# Designing a nanobody against a bacterial flavin reductase

The starting design was a 121-residue nanobody (VHH) that sat on a loop-rich patch of a bacterial flavin reductase.

Target sequence: MVKATDFKNAMSFLSSAVNVVTTMGDAGRHGFTASAVCSVTDTPPTLLVCMNKSSRSHLSFLENKVLCVNVLNAEQEHLANSFASSKLSSDERFKLAEWGALETGAPILKNALVSFDCEISQIQEVGTHTIFICPIVAIQKNQQDQALVYFNRHYHQVGETVFV

Starting binder sequence: QWQLVESGGGLVQAGGSLRLSCTASGRTFDTHRMGWYRQTAGNEREWVAFIWKSGSTLYADSVKGRFTISRDNAKNTVYLQMNSLKPEDTAVYYCARKYWDRRTGRLYAYWGQGTPVTVSS

Modelled complex:
Amino acid sequence: MVKATDFKNAMSFLSSAVNVVTTMGDAGRHGFTASAVCSVTDTPPTLLVCMNKSSRSHLSFLENKVLCVNVLNAEQEHLANSFASSKLSSDERFKLAEWGALETGAPILKNALVSFDCEISQIQEVGTHTIFICPIVAIQKNQQDQALVYFNRHYHQVGETVFV
Amino acid sequence: QWQLVESGGGLVQAGGSLRLSCTASGRTFDTHRMGWYRQTAGNEREWVAFIWKSGSTLYADSVKGRFTISRDNAKNTVYLQMNSLKPEDTAVYYCARKYWDRRTGRLYAYWGQGTPVTVSS
Repeated sequence: MVKATDFKNAMSFLSSAVNVVTTMGDAGRHGFTASAVCSVTDTPPTLLVCMNKSSRSHLSFLENKVLCVNVLNAEQEHLANSFASSKLSSDERFKLAEWGALETGAPILKNALVSFDCEISQIQEVGTHTIFICPIVAIQKNQQDQALVYFNRHYHQVGETVFV
Repeated sequence: QWQLVESGGGLVQAGGSLRLSCTASGRTFDTHRMGWYRQTAGNEREWVAFIWKSGSTLYADSVKGRFTISRDNAKNTVYLQMNSLKPEDTAVYYCARKYWDRRTGRLYAYWGQGTPVTVSS
């Protein structure tokens, strides 16, 4: 069995996009910072999101049944930190940026690199986490062209093409 | 059989007001979210306003402060009060309900036939 500390250390080298995942509905407006987002299939267009069941907003996502994945651009590290901080209320987090909506009502981050507006079609619990299977019902791509990436426990900026 | 019927559209001068209604008939079931959308010729439908079962609301930026969504659950009716109308508000207005059925894993969406609104300059 792999030790939890060895797992966490090794996983820090799996570079990933940084996202703010949001919801809106009868359980209110909530969001959290996530790197565990993955494309599943394009038929129909679907992504997945993993969320810790101990998060204060976990039940709200289950009740609202919608989410938006807001992929952060390179200038949005402050939002990644704020939506990961337990010191801020939901309302305090959302005041740090401007938000819209598309089809589901889930908050769309103004000037995100891209936003995926989703329903939650299935859930699967695995240990401490829930996997949300999320058909994409709308997409908003903005002008930004540099991504925020998490690697080796630090934020990085990605967007320059390597030419030969 | 499940039906949504919109009404209250028409011709109005800029700066005027209209109140749209959307009444559900036939089989009833709980609805967590209802919404108003609009569509101009040759364009996709765009979201205007949402209302949830709790009474929480959300508005598109283009209508915030001018439009008000409300509901009367006893009548299975959702309203859109449109004030300070502008020519760019000219569209066919649709109401919609979305229902997530966890047992089937399917999202059901029900649309009305639409009610046209024309705002003259």

Numbering runs sequentially along each chain and follows no antibody scheme. Every structure and every effect on binding here was computed, not measured.

In the binder's CDR1, R33 hydrogen-bonded to the backbone of target E103 and T104. Framework W47 and CDR2 residues F50 and L58 leaned on the same target loop, between A101 and G105. Binder W52 covered target M24 to D26 and G105, while binder K53 and S54 hydrogen-bonded to target D26. From CDR3, W100 lay against target K65, I120 and S121, and L107 against target E119.

Each design was made from, and compared with, the best so far, called the incumbent.

## 1. R33->L

The predicted result for R33->L was a gain in binding over the starting design. Leucine gave up arginine's backbone hydrogen bonds and only brushed target T104 and G105. Binder W47, F50 and K53 gained packing against target G100, A101 and D26 respectively, while target D26 lost its contact with binder W52 and a hydrogen bond from S54. A smaller, uncharged side chain may have let its neighbours settle better. L33 was carried forward.

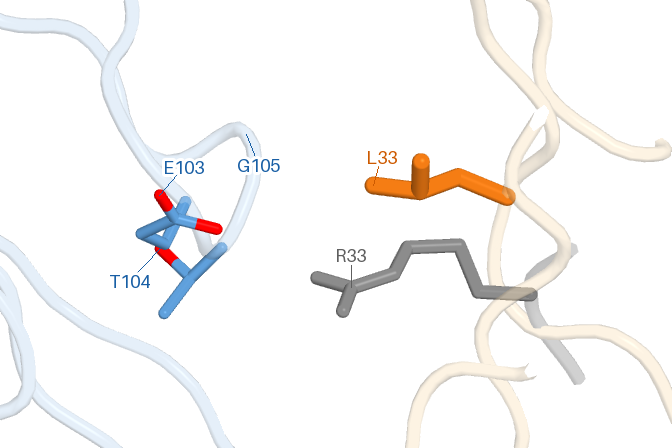
R33->L beside target E103, T104 and G105, with the old side chain gray, the new one orange and target residues blue. The close-ups each come from a single predicted structure, whose polar contacts are dashed; the text goes by what most predictions agree on, which may be fewer bonds.

## 2. F50->H

In the model, F50->H seemed to hurt binding severely. Phenylalanine had rested against target A101 and G105, and with histidine the binder could not be placed reliably. Alanine and glycine offer a shallow surface, which probably suits a nonpolar ring better than a smaller, polar one. F50 stayed.

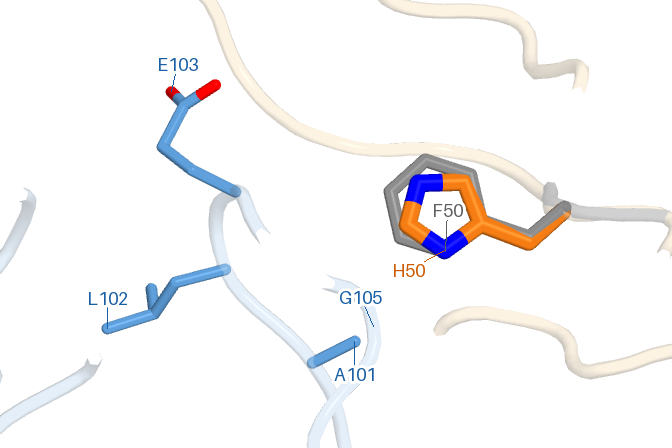
F50->H laid onto the incumbent's pose, near target A101, L102, E103 and G105.

## 3. T104->L

The computed effect of binder T104->L on binding was null. Neither side chain at this CDR3 position held a lasting contact with the target, so the added hydrophobic bulk apparently had nothing to cover. Binder R106 lost its packing against target E119 at no evident cost. The mutation was not kept.

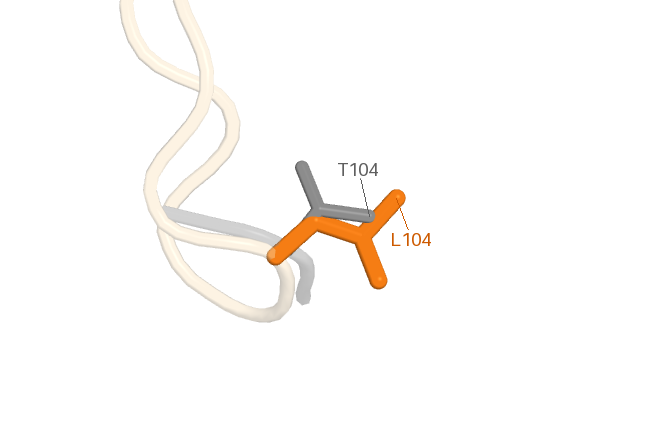
T104->L on the binder, with no target residue near enough to draw.

## 4. L33->F and G105->A

For L33->F with binder G105->A, the prediction was a gain in binding over the incumbent. Phenylalanine sat against target T104, which leucine had only grazed, while binder position 105 made no stable contact before or after. The broader ring plausibly filled the space better, though neither mutation was tested alone. Both were carried forward.

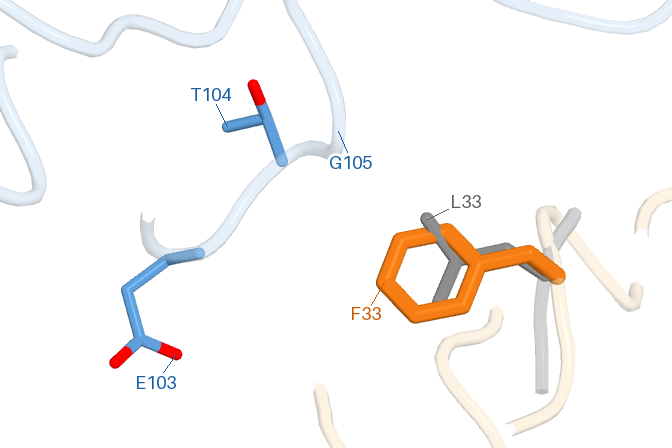
L33->F beside target E103, T104 and G105.

## 5. S56->A and L58->A

Together, S56->A and L58->A seemed to help modelled binding. Binder position 56 went from skimming target M24 to skimming G25 as well, and position 58 lost its faint contact with target A101 and G105. Also gone were binder W47's hydrogen bond to the target A101 backbone, W52's contact with target G105 and D61's salt bridge to target K110. These changes, mostly losses, do not explain the improvement. Both alanines joined the incumbent.

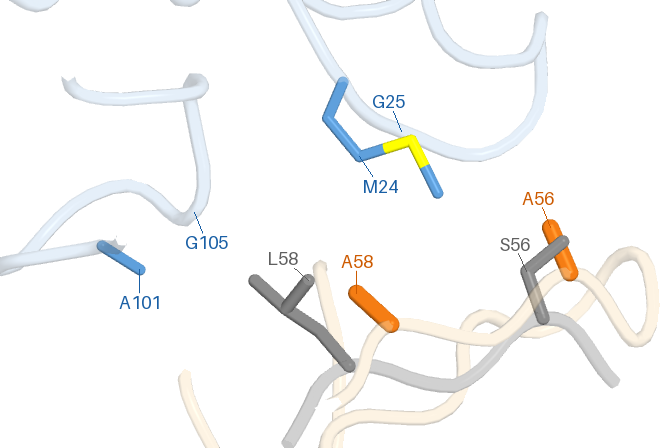
S56->A and L58->A with target M24, G25, A101 and G105.

## 6. F33->Y and K98->Y

The predicted effect of F33->Y with K98->Y was strongly unfavorable, and no dependable binding pose emerged. In the incumbent, F33 lightly touched target E103 to G105, and K98 formed a salt bridge with target E103 and a hydrogen bond to its backbone. Tyrosine cannot supply lysine's charge, which is a likely cause, but the new hydroxyl at binder position 33 may also have mattered. Neither mutation was kept.

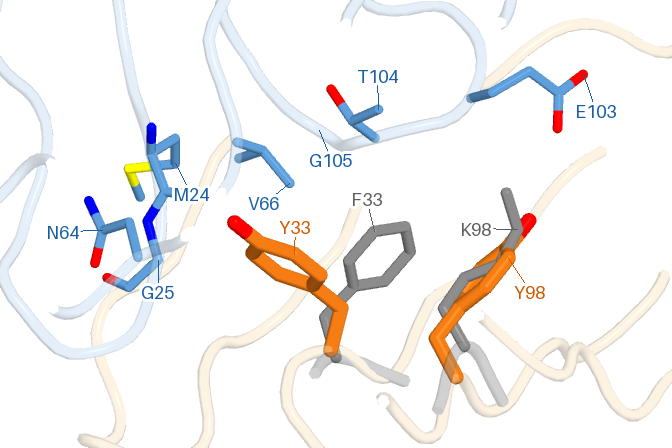
F33->Y and K98->Y laid onto the incumbent's pose, with target residues including V66, E103, T104 and G105.

## 7. K98->H and R106->Y

Computed binding for K98->H with R106->Y showed a large loss relative to the incumbent. Binder K98 and R106 had formed salt bridges with target E103 and E119 respectively, and the variant's position became uncertain. Histidine is mostly neutral and tyrosine uncharged, so both glutamates probably lost their partners. The incumbent stood.

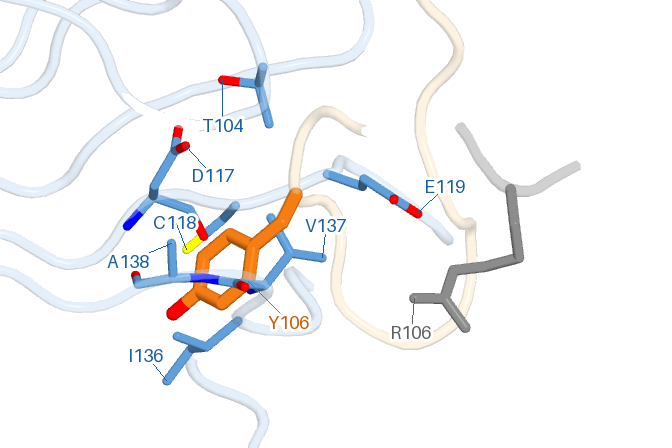
R106->Y laid onto the incumbent's pose, with target residues including T104, D117, E119 and V137.

## 8. F50->Y and R106->G

F50->Y with R106->G appeared to hurt predicted binding badly, leaving no trustworthy pose. Tyrosine added a polar hydroxyl to the ring that had covered target A101 and G105. Glycine removed the side chain that had paired with target E119 and may have loosened CDR3. Either could account for the loss, and both were dropped.

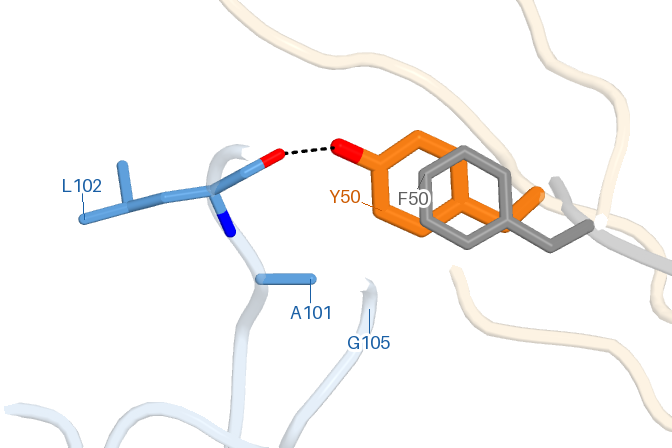
F50->Y beside target A101, L102 and G105.

## 9. R106->K and L107->K

The modelled effect of R106->K with L107->K was very unfavorable, and the binder found no convincing placement. Binder L107 had nestled against target T104 and E119, its backbone hydrogen-bonded to E119. Lysine there may have pushed a charge into a snug space. At binder position 106, lysine kept the charge but lacked the flat guanidinium group with which arginine can grip target E119. Positive charge alone was evidently not enough, and the pair was discarded.

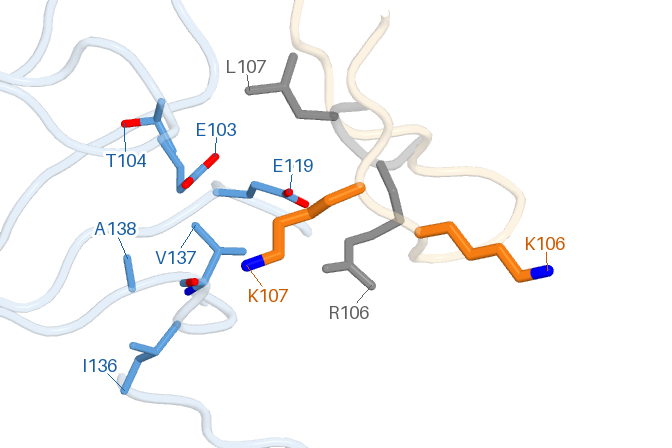
R106->K and L107->K laid onto the incumbent's pose, near target E103, T104, E119 and V137.

## 10. F50->Y and L107->T

With F50->Y and L107->T, predicted binding fell far below the incumbent's, and the pose was unresolved. Both mutations added hydroxyls to nonpolar side chains, F50 having faced target A101 and G105, and L107 target T104 and E119. Threonine also has less reach than leucine. F50->Y had now appeared in two poor designs, but never alone, so its share remained unknown. Neither mutation was retained.

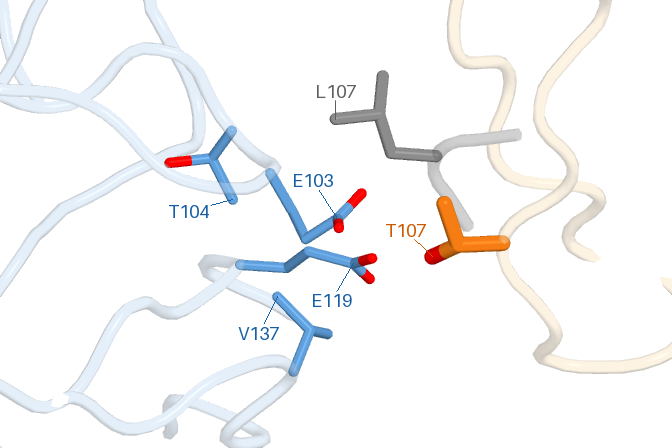
L107->T laid onto the incumbent's pose, near target E103, T104, E119 and V137.

## 11. T28->S

T28->S seemed binding-neutral in the model. This CDR1 position had no persistent contact with the target in either form, so removing a methyl group presumably mattered little. Binder W52 regained contact with target G105 without clear benefit. The incumbent kept T28.

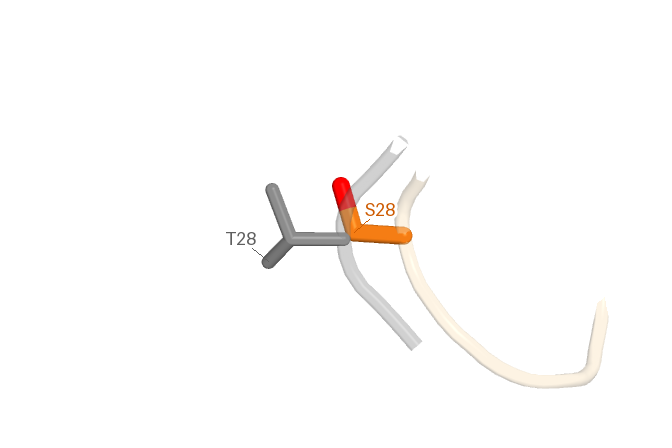
T28->S on the binder, with no target residue within drawing range.

## 12. A56->S and R103->E

The expected effect of A56->S with binder R103->E was null. Serine still grazed target M24 but no longer G25. Binder position 103 made no lasting contact with either charge, which may be why the reversal was tolerated. Restoring serine without apparent cost hinted that A56 was not essential, although the accompanying mutation clouded that reading. Neither was adopted.

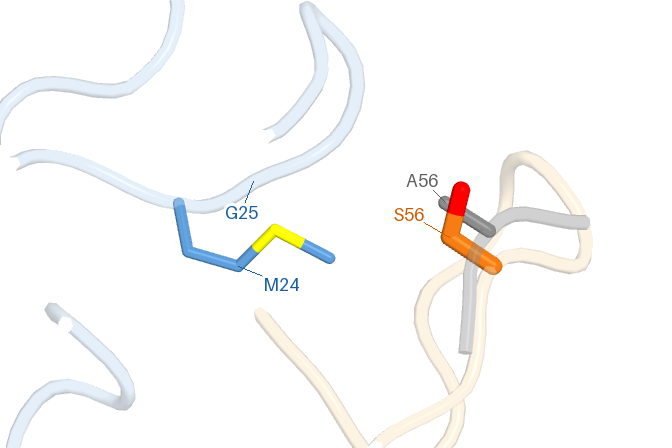
A56->S beside target M24 and G25.

## 13. K98->F and L107->Q

The computed result for K98->F with L107->Q was a large loss against the incumbent, with no reliable pose. Phenylalanine could not replace lysine's salt bridge to target E103, and glutamine put a polar amide where leucine had met target T104 and E119. Both sites plausibly received unsuitable chemistry, though their contributions could not be separated. K98 and L107 stayed.

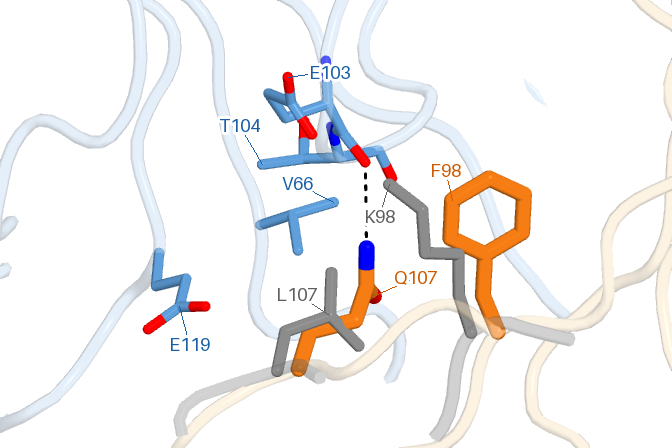
K98->F and L107->Q with target V66, E103, T104 and E119.

## 14. W100->F and R106->T

W100->F with R106->T seemed to hurt modelled binding greatly, and the pose shifted. Tryptophan had spanned target K65, V66 and E119, whereas phenylalanine lay against target E119, S121 and P135. Threonine kept neither arginine's salt bridge nor its packing with target E119. Binder H32 lost hold of target V66 and T104, and binder L107 also left T104. An added hydrogen bond from binder S54 to target D26 did not compensate. The two CDR3 side chains may together have held the binder in register, and both were left unchanged in the incumbent.

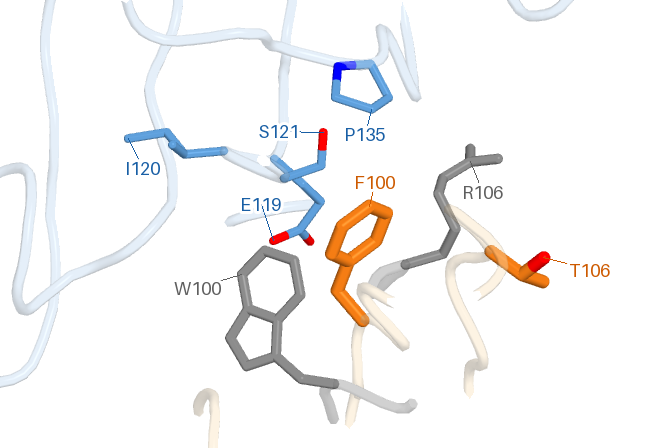
W100->F and R106->T near target E119, I120, S121 and P135, with the incumbent laid onto the new pose.

## 15. W100->T

The predicted effect of W100->T on binding was unfavorable. Threonine just reached target K65, where the indole had covered K65, V66 and E119. Binder R106 also lost packing against target E119. Binder W52 and A105 gained contacts with target G105 and S121 respectively, but these apparently could not replace the broad ring. W100 was retained.

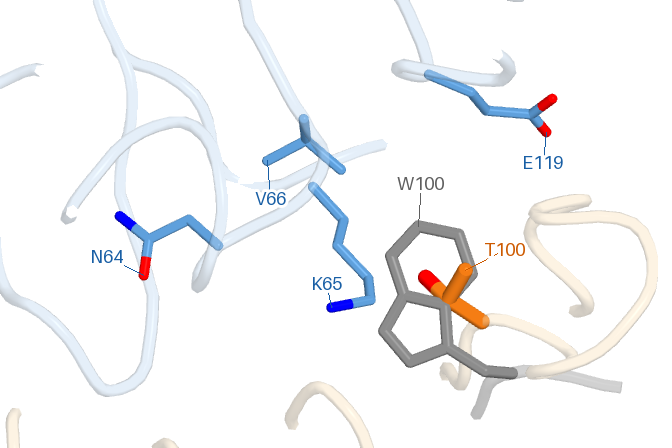
W100->T beside target N64, K65, V66 and E119.

## 16. H32->Y and S54->H

For H32->Y with S54->H, the prediction was a large loss of binding relative to the incumbent. Binder H32 had rested on target V66 and hydrogen-bonded to the target T104 backbone. The longer tyrosine instead met target N64 and bonded to its backbone. Binder H54 still touched target D26 but lost the backbone hydrogen bond that S54 had made. Either lost anchor may have been responsible, and neither mutation was kept.

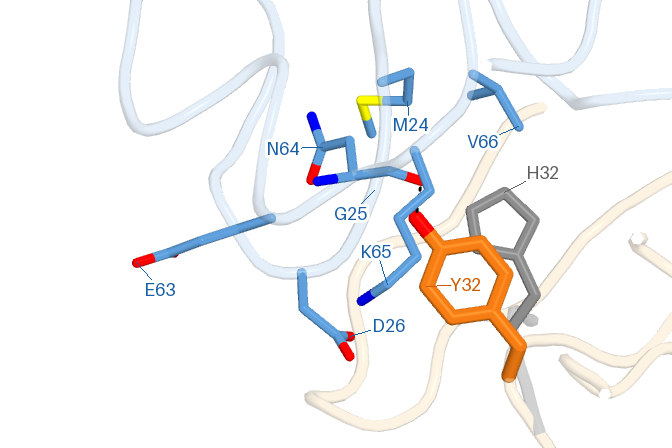
H32->Y with target residues including M24, D26, N64 and V66.

## The overall best design

Design 5 was the best, with predicted binding far better than the start, although its modelled interface was only moderately confident. It carried the binder mutations R33->F (by way of leucine), S56->A, L58->A and G105->A.

Final binder sequence: QWQLVESGGGLVQAGGSLRLSCTASGRTFDTHFMGWYRQTAGNEREWVAFIWKSGATAYADSVKGRFTISRDNAKNTVYLQMNSLKPEDTAVYYCARKYWDRRTARLYAYWGQGTPVTVSS

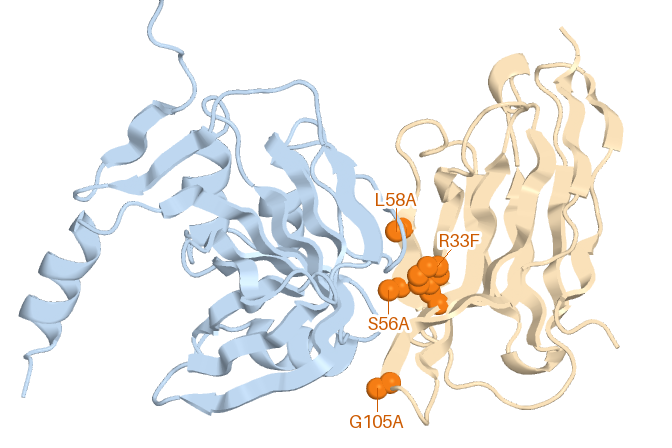
The whole final complex, with the target pale blue, the binder pale orange and side chains that differ from the start as orange spheres.

## What this target wants from a binder

The predictions favored positive side chains opposite the target's glutamates, with binder K98 facing E103 and binder R106 facing E119, alongside a nonpolar L107 against target T104 and E119. They also favored keeping binder H32 on target V66 and T104, and binder S54 on target D26. These residues were changed only in paired mutations, so their individual importance is inferred.

Single mutations gave clearer support for phenylalanine at binder position 50, over target A101 and G105, and for a broad tryptophan at position 100, over target K65, V66 and E119. At binder position 33, nonpolar leucine was preferred to arginine, and the best design had phenylalanine there, with small alanines at 56, 58 and 105. Binder Y37, W47, W52 and K53 also contributed contacts but were never varied.

The predictions argued against making binder positions 50 or 107 more polar, shrinking W100, or replacing K98 or R106. Mutations at binder positions 28, 103 and 104, which did not engage the target, came with no predicted gain.